The binder covers a largely helical face of the FAD assembly factor SdhE from an Alphaproteobacteria bacterium, where acidic side chains lie beside a nonpolar patch and its bordering loops. The binder is a nanobody, numbered sequentially along its chain rather than by an antibody scheme.

Target sequence: MSESQQDKVRRLIYQSCYTGTRETDTLLCQFAKDTLSDMDETELNSYEDLLELGDPAIWGIVSGQLETPANFNRLALDRLITHVKSRQ

Starting nanobody: QVQLQESGGGLVQAGGSLRLSCAASGNISSIRGMGWYRQAPGKEREFVAAISSSGITLYADSVKGRFTISRDNAKNTVYLQMNSLKPEDTAVYYCASLRSGYWGQGTQVTVSS

Here is the predicted structure of the unmutated complex.
């Protein structure tokens, strides 16, 4: 049974808020609530992959210390980087 | 509950290769992203590689081009192919379920000059 996009957004918001470290959850929870409903399916899939890769991946990619995966959707990543920078 | 068991570690000469395996068992439906970390004596545990359930991979710069992470979802197993090994790769390597916080007990990799 396929998951609707609305259900996927709800699930990813939950995962952003509650499944990482406290610092990461705090950042990603706000981002997810503000942004995921505006993403298309391709962006949502890349965001899901980012969550699966975990906190070191999230912080490493956002800080520029790790190269982004070659087949990763840049729009989703760029939205997250913009969000992180706006909180500085 | 999820159990992760690493295997494949050992002693190898510099320039050699090893293939690590991480088998998952238990409530495996909760497993999504998987990865490898390593910890050398006296150092903090560091990220090595990760792979998403869809197959997206990410590597630390220190291992990129030398290590390859892969997964076999039918066997619930993740692999780390380590090529061109260097003495600085010497560490205990840990498998992890990245979002759910499960860790294996670790396998020792020792690279001699």
């Amino acid at each position: 049974m396929s998951e609707s996009q609305q259900d996927k957004v709800r699930r990813l918001i939950y995962q952003s808020c509650y499944t990482g470290t406290r610092e990461t959850d705090t950042l990603l929870c706000q981002f997810a609530k503000d942004t995921l409903s505006d993403m298309d399916e391709t962006e949502l899939n890349s965001y899901e992959d980012l969550l699966e890769l975990g906190d070191p991946a999230i912080w490493g990619i956002v800080s520029g210390q790790l190269e982004t995966p070659a087949n990763f959707n840049r729009l989703a990543l760029d939205r997250l980087i913009t969000h992180v920078k706006s909180r500085q | 509950q999820v159990q992760l068991q690493e295997s494949g570690g050992g002693l190898v000469q510099a320039g050699g290769s090893l293939r690590l395996s991480c088998a998952a068992s238990g409530n495996i439906s909760s497993i999504r992203g998987m990865g490898w970390y390593r910890q050398a004596p006296g150092k903090e545990r560091e990220f090595v590689a990760a792979i998403s359930s869809s197959g997206i991979t990410l590597y630390a710069d220190s291992v990129k081009g030398r290590f390859t992470i892969s997964r076999d979802n039918a066997k619930n197993t993740v692999y780390l192919q380590m090529n061109s090994l260097k003495p600085e790769d010497t560490a205990v390597y840990y498998c992890a379920s990245l979002r759910s916080g499960y860790w294996g007990q670790g396998t020792q990799v020792t690279v001699s000059s």

All structures and outcomes here are computed, and none is confirmed by experiment. Each variant is compared with its parent, the best design up to that point. Mutated residues always belong to the binder.

## Variant 1: position 101

Given glutamine in place of Gly101 in CDR3, the variant is expected to bind about as well as the parent. Neither residue makes steady contact with the target. Some binder contacts with target Pro56 and Pro69 lapse at no evident cost, and the starting design remains the parent.

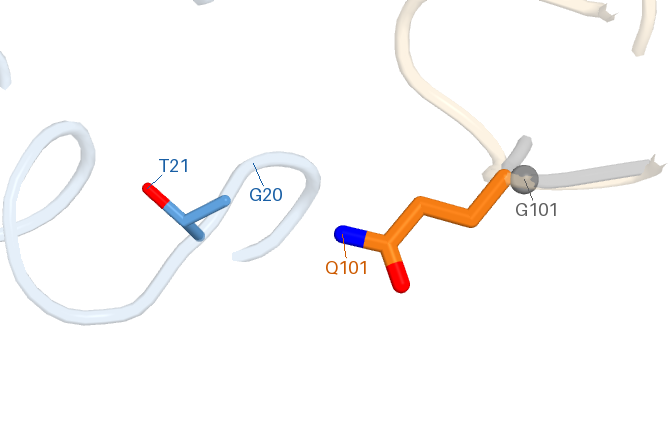
Glutamine in place of Gly101 near target Gly20 and Thr21, with the old side chain gray, the new one orange and target residues blue. Only one of the repeated predictions is pictured each time, with dashes for its possible hydrogen bonds; the text goes by what most predictions agree on, which may be fewer bonds.

## Variant 2: position 54

Lysine in place of Ser54 in CDR2 seems to hurt predicted binding. It trades a hydrogen bond to target Asp49 for a salt bridge, while binder Ser52 loses its hydrogen bond and packing with that aspartate. The new charge pair may not repay this loss.

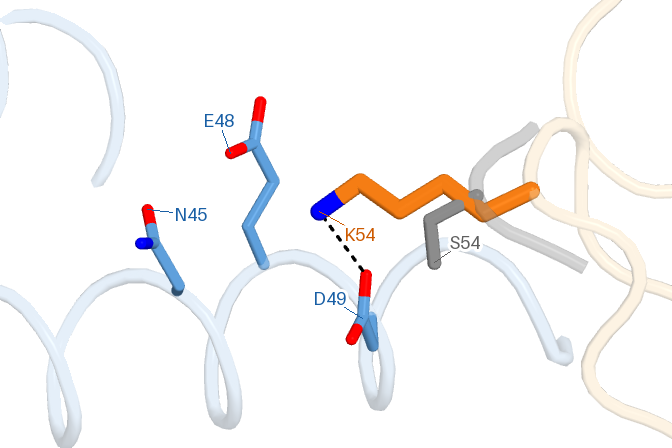
Lysine in place of Ser54, with target Asn45, Glu48 and Asp49.

## Variant 3: positions 52, 58 and 100

Glycine in place of Ser52, phenylalanine in place of Leu58 and arginine in place of Ser100 are predicted to weaken binding greatly. No reliable bound arrangement emerges. In the parent, Ser52 bonds to target Asp49, Leu58 rests against Ala57, Ile61, Leu66 and Pro69, and Ser100 has no steady partner. The two CDR2 mutations are therefore the likelier causes.

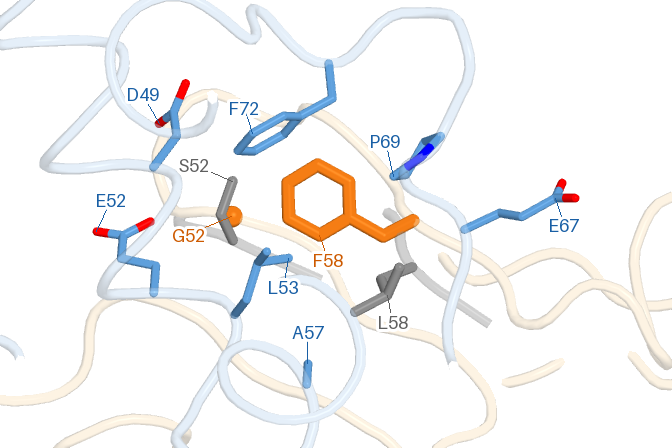
Phenylalanine in place of Leu58 and glycine in place of Ser52, with target Asp49, Glu52, Ala57 and Pro69.

## Variant 4: positions 52 and 53

Carrying histidine in place of Ser52 and lysine in place of Ser53, the binder is severely impaired in modelled binding and cannot be placed with confidence. The serines hydrogen-bond to target Asp49 and Glu52, respectively. Longer side chains may not fit there, even when their charge complements the surface.

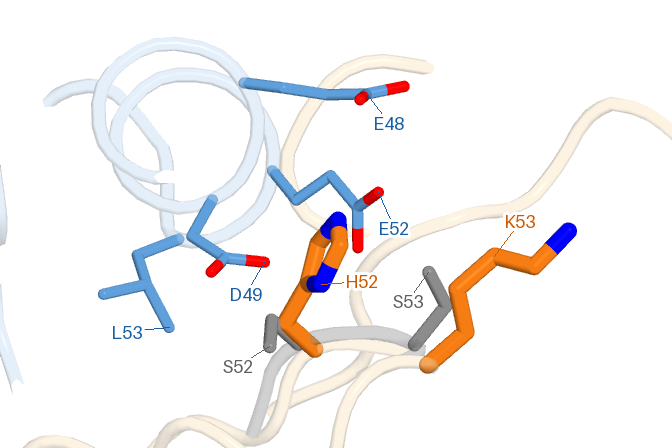
Histidine in place of Ser52 and lysine in place of Ser53, laid onto the parent's pose beside target Asp49 and Glu52.

## Variant 5: positions 32, 33 and 52

With lysine in place of Arg32, arginine in place of Gly33 and valine in place of Ser52, computed target engagement drops sharply. The binding mode becomes uncertain. All three original residues adjoin target Glu52, Gly33 only marginally. Added bulk and the missing serine hydroxyl are both plausible causes.

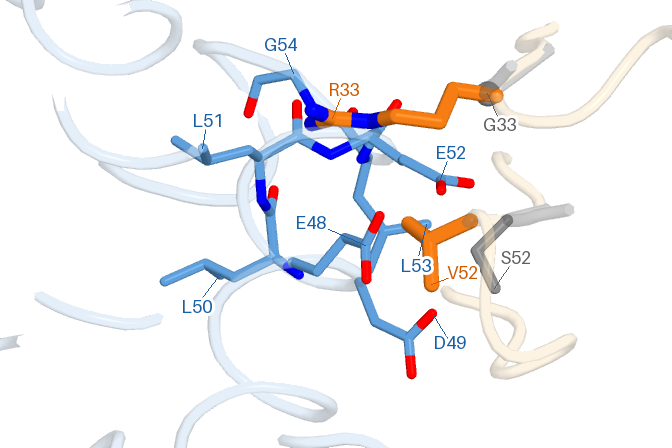
Valine in place of Ser52 and arginine in place of Gly33, laid onto the parent's pose near target Asp49, Glu52 and Leu53.

## Variant 6: positions 56, 58 and 100

Alanine in place of Ile56, with tyrosines in place of Leu58 and Ser100, gives far worse predicted binding than the parent. No dependable complex is obtained. Ile56 lies against target Asp49 and Pro69, so shrinking it while enlarging Leu58 may spoil the fit of CDR2.

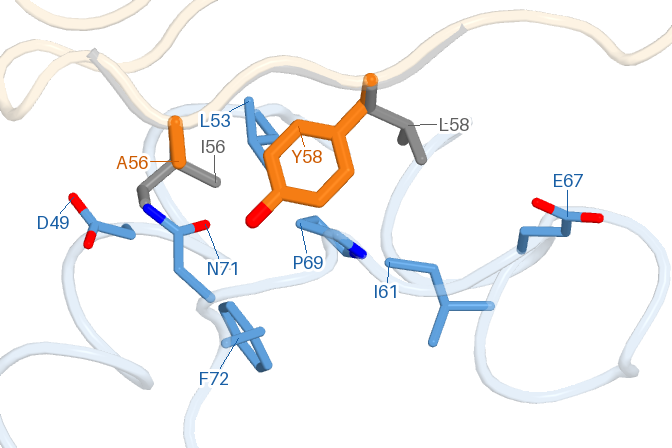
Tyrosine in place of Leu58 and alanine in place of Ile56, laid onto the parent's pose near target Asp49, Ile61 and Pro69.

## Variant 7: positions 52 and 99

Given tyrosine in place of Ser52 and glutamine in place of Arg99, the variant is expected to fall far short of the parent. Its placement is unresolved. In CDR3, Arg99 hydrogen-bonds to target Thr19 and the Gln15 backbone and forms a salt bridge with Asp55. Glutamine lacks its reach and charge, although the bulky tyrosine could equally be responsible.

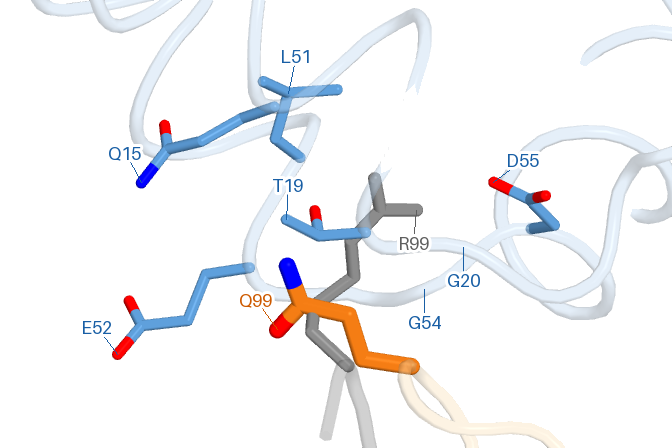
Glutamine in place of Arg99, with target Gln15, Thr19 and Asp55.

## Variant 8: position 51

Phenylalanine in place of Ile51 in CDR2 seems to help predicted binding. Either residue only grazes target Leu53, so the effect is probably indirect. Binder Ala50 now meets Leu53, Leu98 reaches Pro56 and framework Phe47 shifts from Pro56 to Ala57, while Leu58 leaves Leu66 and Pro69. This variant becomes the parent.

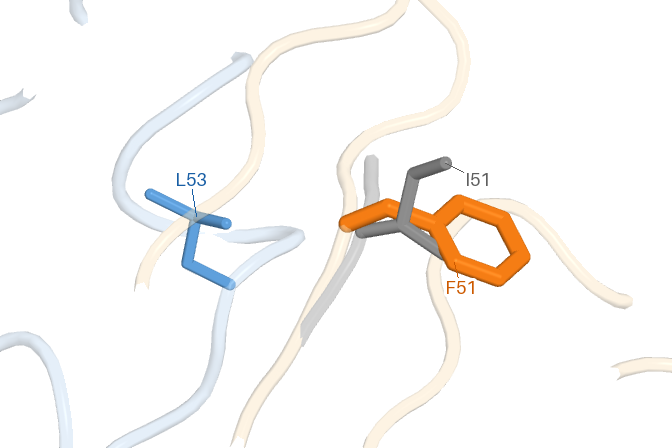
Phenylalanine in place of Ile51, with target Leu53.

## Variant 9: positions 59 and 98

Methionine in place of Tyr59 and glutamate in place of Leu98 are predicted to leave binding about unchanged. Position 59 stays marginal to target Leu66. Glu98 gives up leucine's contact with Pro56 and hydrogen-bonds to the Asp55 backbone, but repulsion from that aspartate may cancel the benefit. Neither mutation is kept.

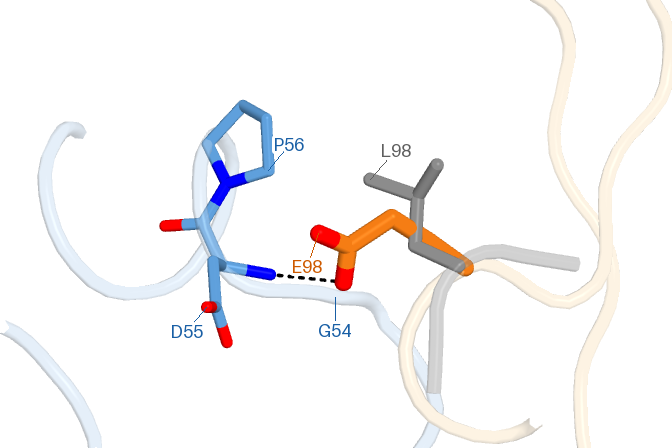
Glutamate in place of Leu98, with target Gly54, Asp55 and Pro56.

## Variant 10: position 51

Carrying valine in place of Phe51, the binder is impaired in modelled binding. Valine still only brushes target Leu53, but the contacts of binder Ala50 with Leu53 and Leu98 with Pro56 disappear. A larger side chain may help seat these residues in this parent.

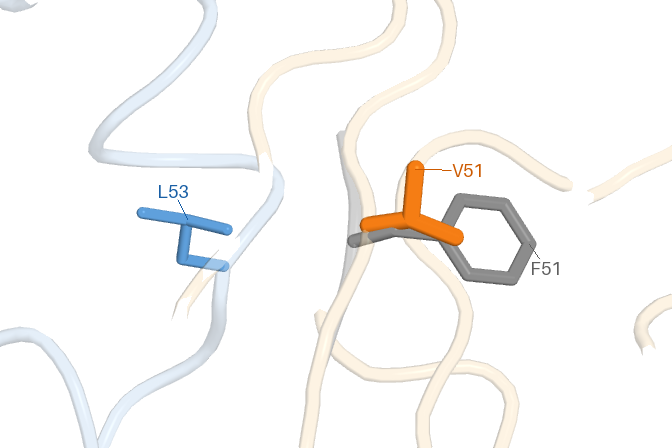
Valine in place of Phe51, with target Leu53.

## Variant 11: positions 54 and 98

With arginine in place of Ser54 and asparagine in place of Leu98, computed engagement improves. Arg54 lies along target Asn45 and Asp49 without serine's hydrogen bond. Asn98 leaves Pro56 and hydrogen-bonds to the backbone of Glu52 and Leu53, which a neutral amide can do without charge repulsion. The mutations are not tested separately, and both pass into the new parent.

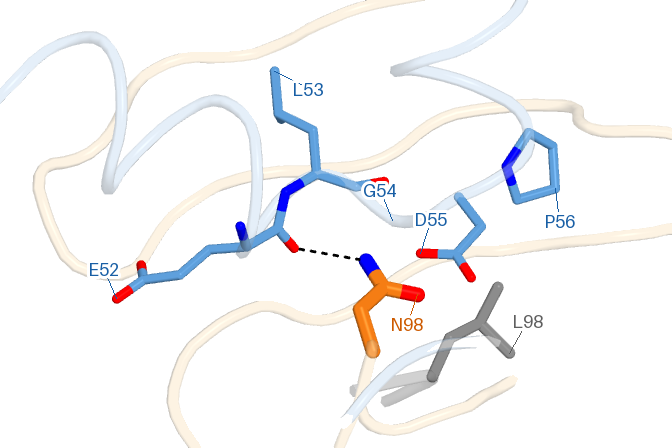
Asparagine in place of Leu98, with target Glu52, Leu53, Gly54 and Pro56.

## Variant 12: positions 51, 54 and 56

Isoleucine in place of Phe51, lysine in place of Arg54 and tyrosine in place of Ile56 give predicted binding equivalent to the parent's. Tyr56 extends to target Asn71 and Phe72 and bonds to the Asn71 backbone. Lys54 forms a salt bridge with Asp49, but binder Ser52 again releases that residue. Gains and losses appear to balance, and the parent stands.

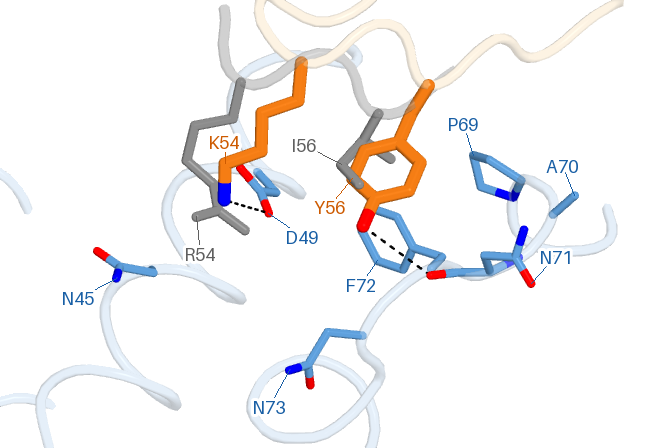
Tyrosine in place of Ile56 and lysine in place of Arg54, with target Asp49, Pro69, Asn71 and Phe72.

## Variant 13: positions 52, 58 and 59

Given glycine in place of Ser52, glutamine in place of Leu58 and arginine in place of Tyr59, the variant is expected to bind far less well. The binder shifts on the target. Gly52 cannot keep the bond to target Asp49, and Gln58 moves from Leu53, Ala57 and Ile61 toward the Glu67 backbone. Binder Arg32 and Lys64 also lose their salt bridges, suggesting a broad disruption.

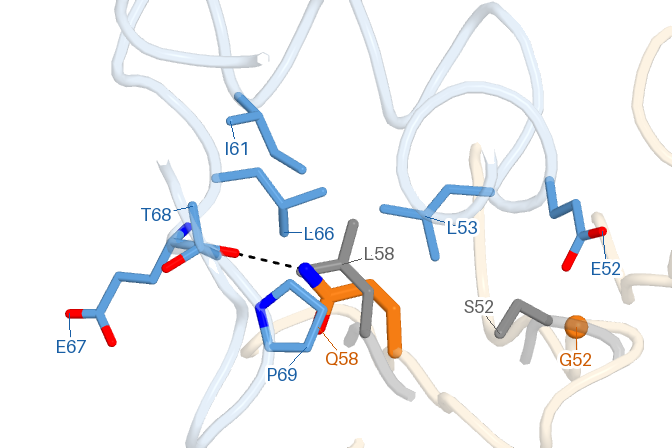
Glutamine in place of Leu58 and glycine in place of Ser52, with target Glu52, Leu53, Glu67 and Pro69.

## Variant 14: positions 32, 33 and 58

Tyrosine in place of Arg32, alanine in place of Gly33 and valine in place of Leu58 seem to hurt predicted binding. Tyr32 finds no steady partner where arginine paired with target Glu48 and Glu52, though Ala33 now touches Glu52. Val58 reaches Leu53 and Leu66 but loses Ala57, Ile61 and Pro69. No single cause can be assigned.

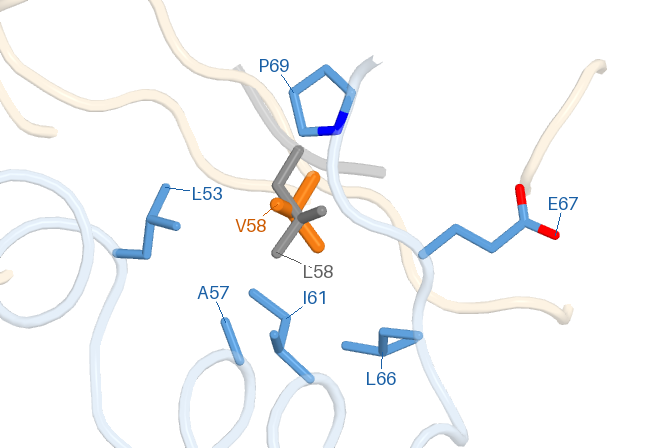
Valine in place of Leu58, with target Leu53, Ala57, Ile61 and Leu66.

## Variant 15: position 54

Lysine in place of Arg54 is predicted to weaken binding. It forms a salt bridge with target Asp49, while binder Ser52 and Ile56 lose hold of that residue. Ser52 lets go in every Lys54 variant, which suggests competition for the aspartate. The other mutations in variant 12 apparently offset this cost.

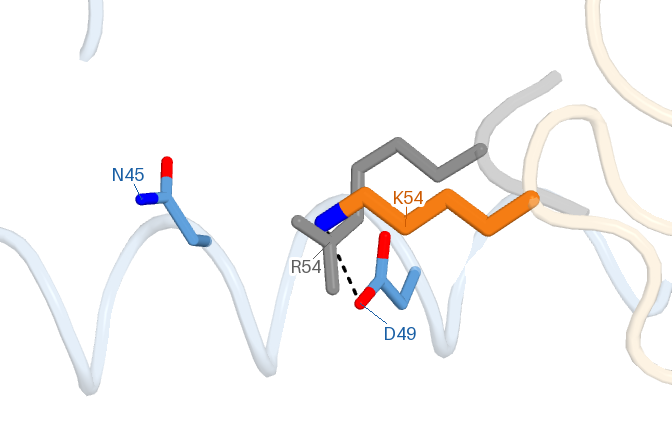
Lysine in place of Arg54, with target Asn45 and Asp49.

## Variant 16: position 58

Carrying alanine in place of Leu58, the binder is essentially unchanged in modelled binding. Alanine keeps target Leu53 but no longer reaches Ala57, Ile61 or Pro69. Those contacts appear dispensable here, so lost leucine packing alone is unlikely to explain the earlier declines. The parent retains Leu58.

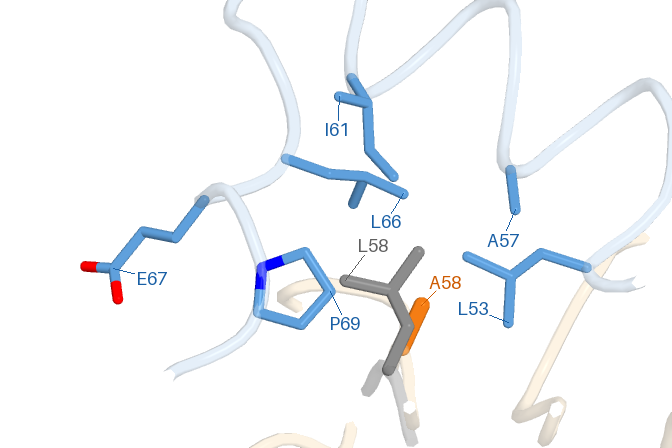
Alanine in place of Leu58, with target Leu53, Ala57, Ile61 and Pro69.

## Variant 17: positions 32, 51 and 54

With serine in place of Arg32, isoleucine in place of Phe51 and histidine in place of Arg54, computed engagement improves. Ser32 still touches target Glu52, giving up arginine's salt bridges but also its proximity to the like-charged Arg11. His54 hydrogen-bonds to Asp49 without displacing binder Ser52, and Ile51 remains peripheral. Either relieved repulsion or the added bond could contribute, and all three mutations enter the new parent.

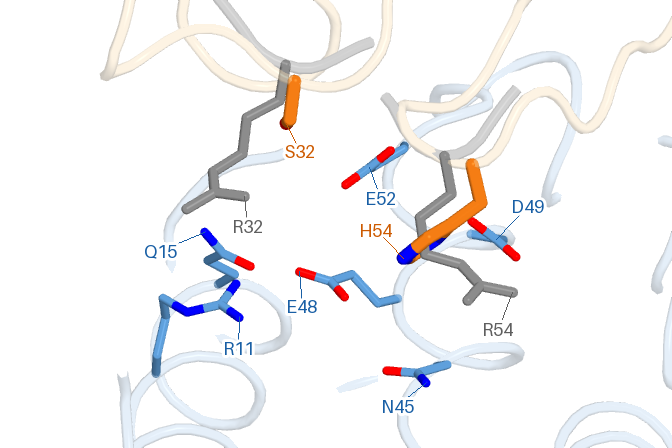
Histidine in place of Arg54 and serine in place of Arg32, with target Arg11, Glu48, Asp49 and Glu52.

## Variant 18: positions 32, 56 and 58

Asparagine in place of Ser32, alanine in place of Ile56 and tyrosine in place of Leu58 give far worse predicted binding. Asn32 only skims the target, and Ala56 loses target Asp49, Pro69 and Phe72, which Tyr58 takes over as the binder shifts. Binder Phe47, Ala50 and Ser52 lose packing, and Asp61 approaches the like-charged target Glu67. As in variant 6, Ala56 with Tyr58 seems to unseat the interface.

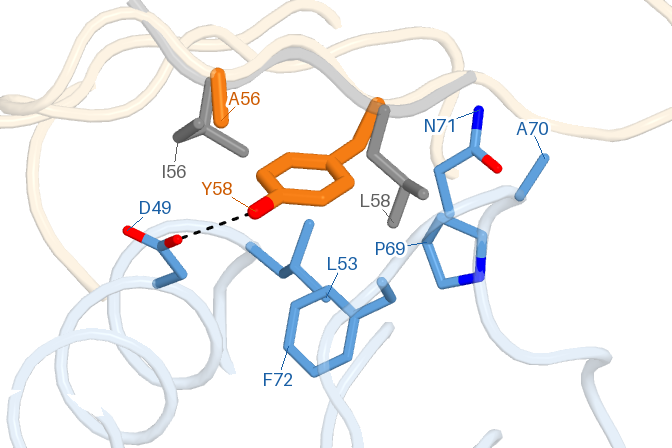
Tyrosine in place of Leu58 and alanine in place of Ile56, with the parent laid onto the new pose near target Asp49, Pro69 and Phe72.

## Variant 19: positions 33, 52 and 99

Given methionines in place of Gly33 and Arg99 and phenylalanine in place of Ser52, the variant is expected to fall far below the parent. No trustworthy pose results. Nonpolar side chains cannot reproduce the bond from Ser52 to target Asp49 or the pairing of Arg99 with Asp25 and Asp55, and Met33 may add crowding.

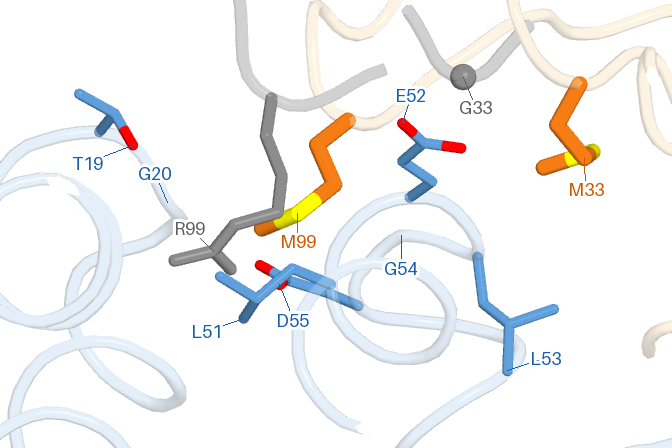
Methionines in place of Arg99 and Gly33, with target Thr19, Glu52 and Asp55.

## The resulting design

Variant 17 is the best overall, with a confidently modelled interface and far better predicted binding than the starting design. It differs from the start by Ser32, His54 and Asn98.

Final sequence: QVQLQESGGGLVQAGGSLRLSCAASGNISSISGMGWYRQAPGKEREFVAAISSHGITLYADSVKGRFTISRDNAKNTVYLQMNSLKPEDTAVYYCASNRSGYWGQGTQVTVSS

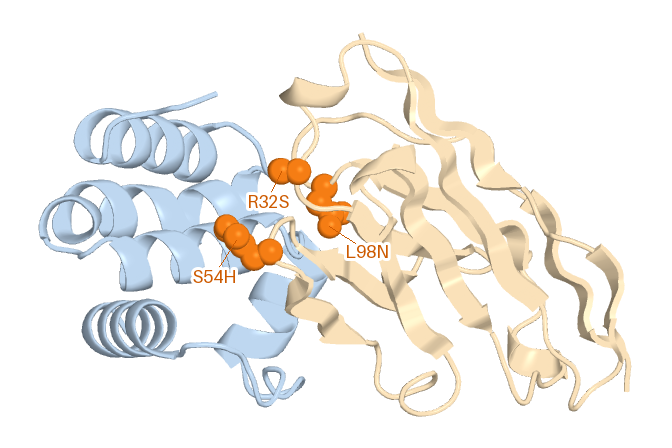
The final complex, with the target pale blue, the binder pale orange and side chains that differ from the start as orange spheres.

## What the target wants

The predictions favor compact hydrogen-bonding side chains against target Asp49 and Glu52, supplied by binder Ser52, Ser53 and His54. In CDR3, they favor a neutral amide at position 98 for the backbone of target Glu52 and Leu53, and arginine at position 99 for Asp25 and Asp55. Every variant replacing Ser52 or Arg99 fares far worse, although neither is mutated alone.

Binder Tyr37, Phe47, Ala50, Ile56 and Leu58 cover the nonpolar surface around target Leu53, Pro56, Leu66, Pro69 and Phe72. Position 56 appears to suit a substantial side chain, whereas position 58 tolerates alanine and position 32 accepts a small, neutral residue.

The predictions disfavor lysine at position 54, valine at position 51, Ala56 combined with Tyr58, and combinations that remove Ser52. On this acidic surface, a new salt bridge is not expected to help if it displaces an existing hydrogen bond.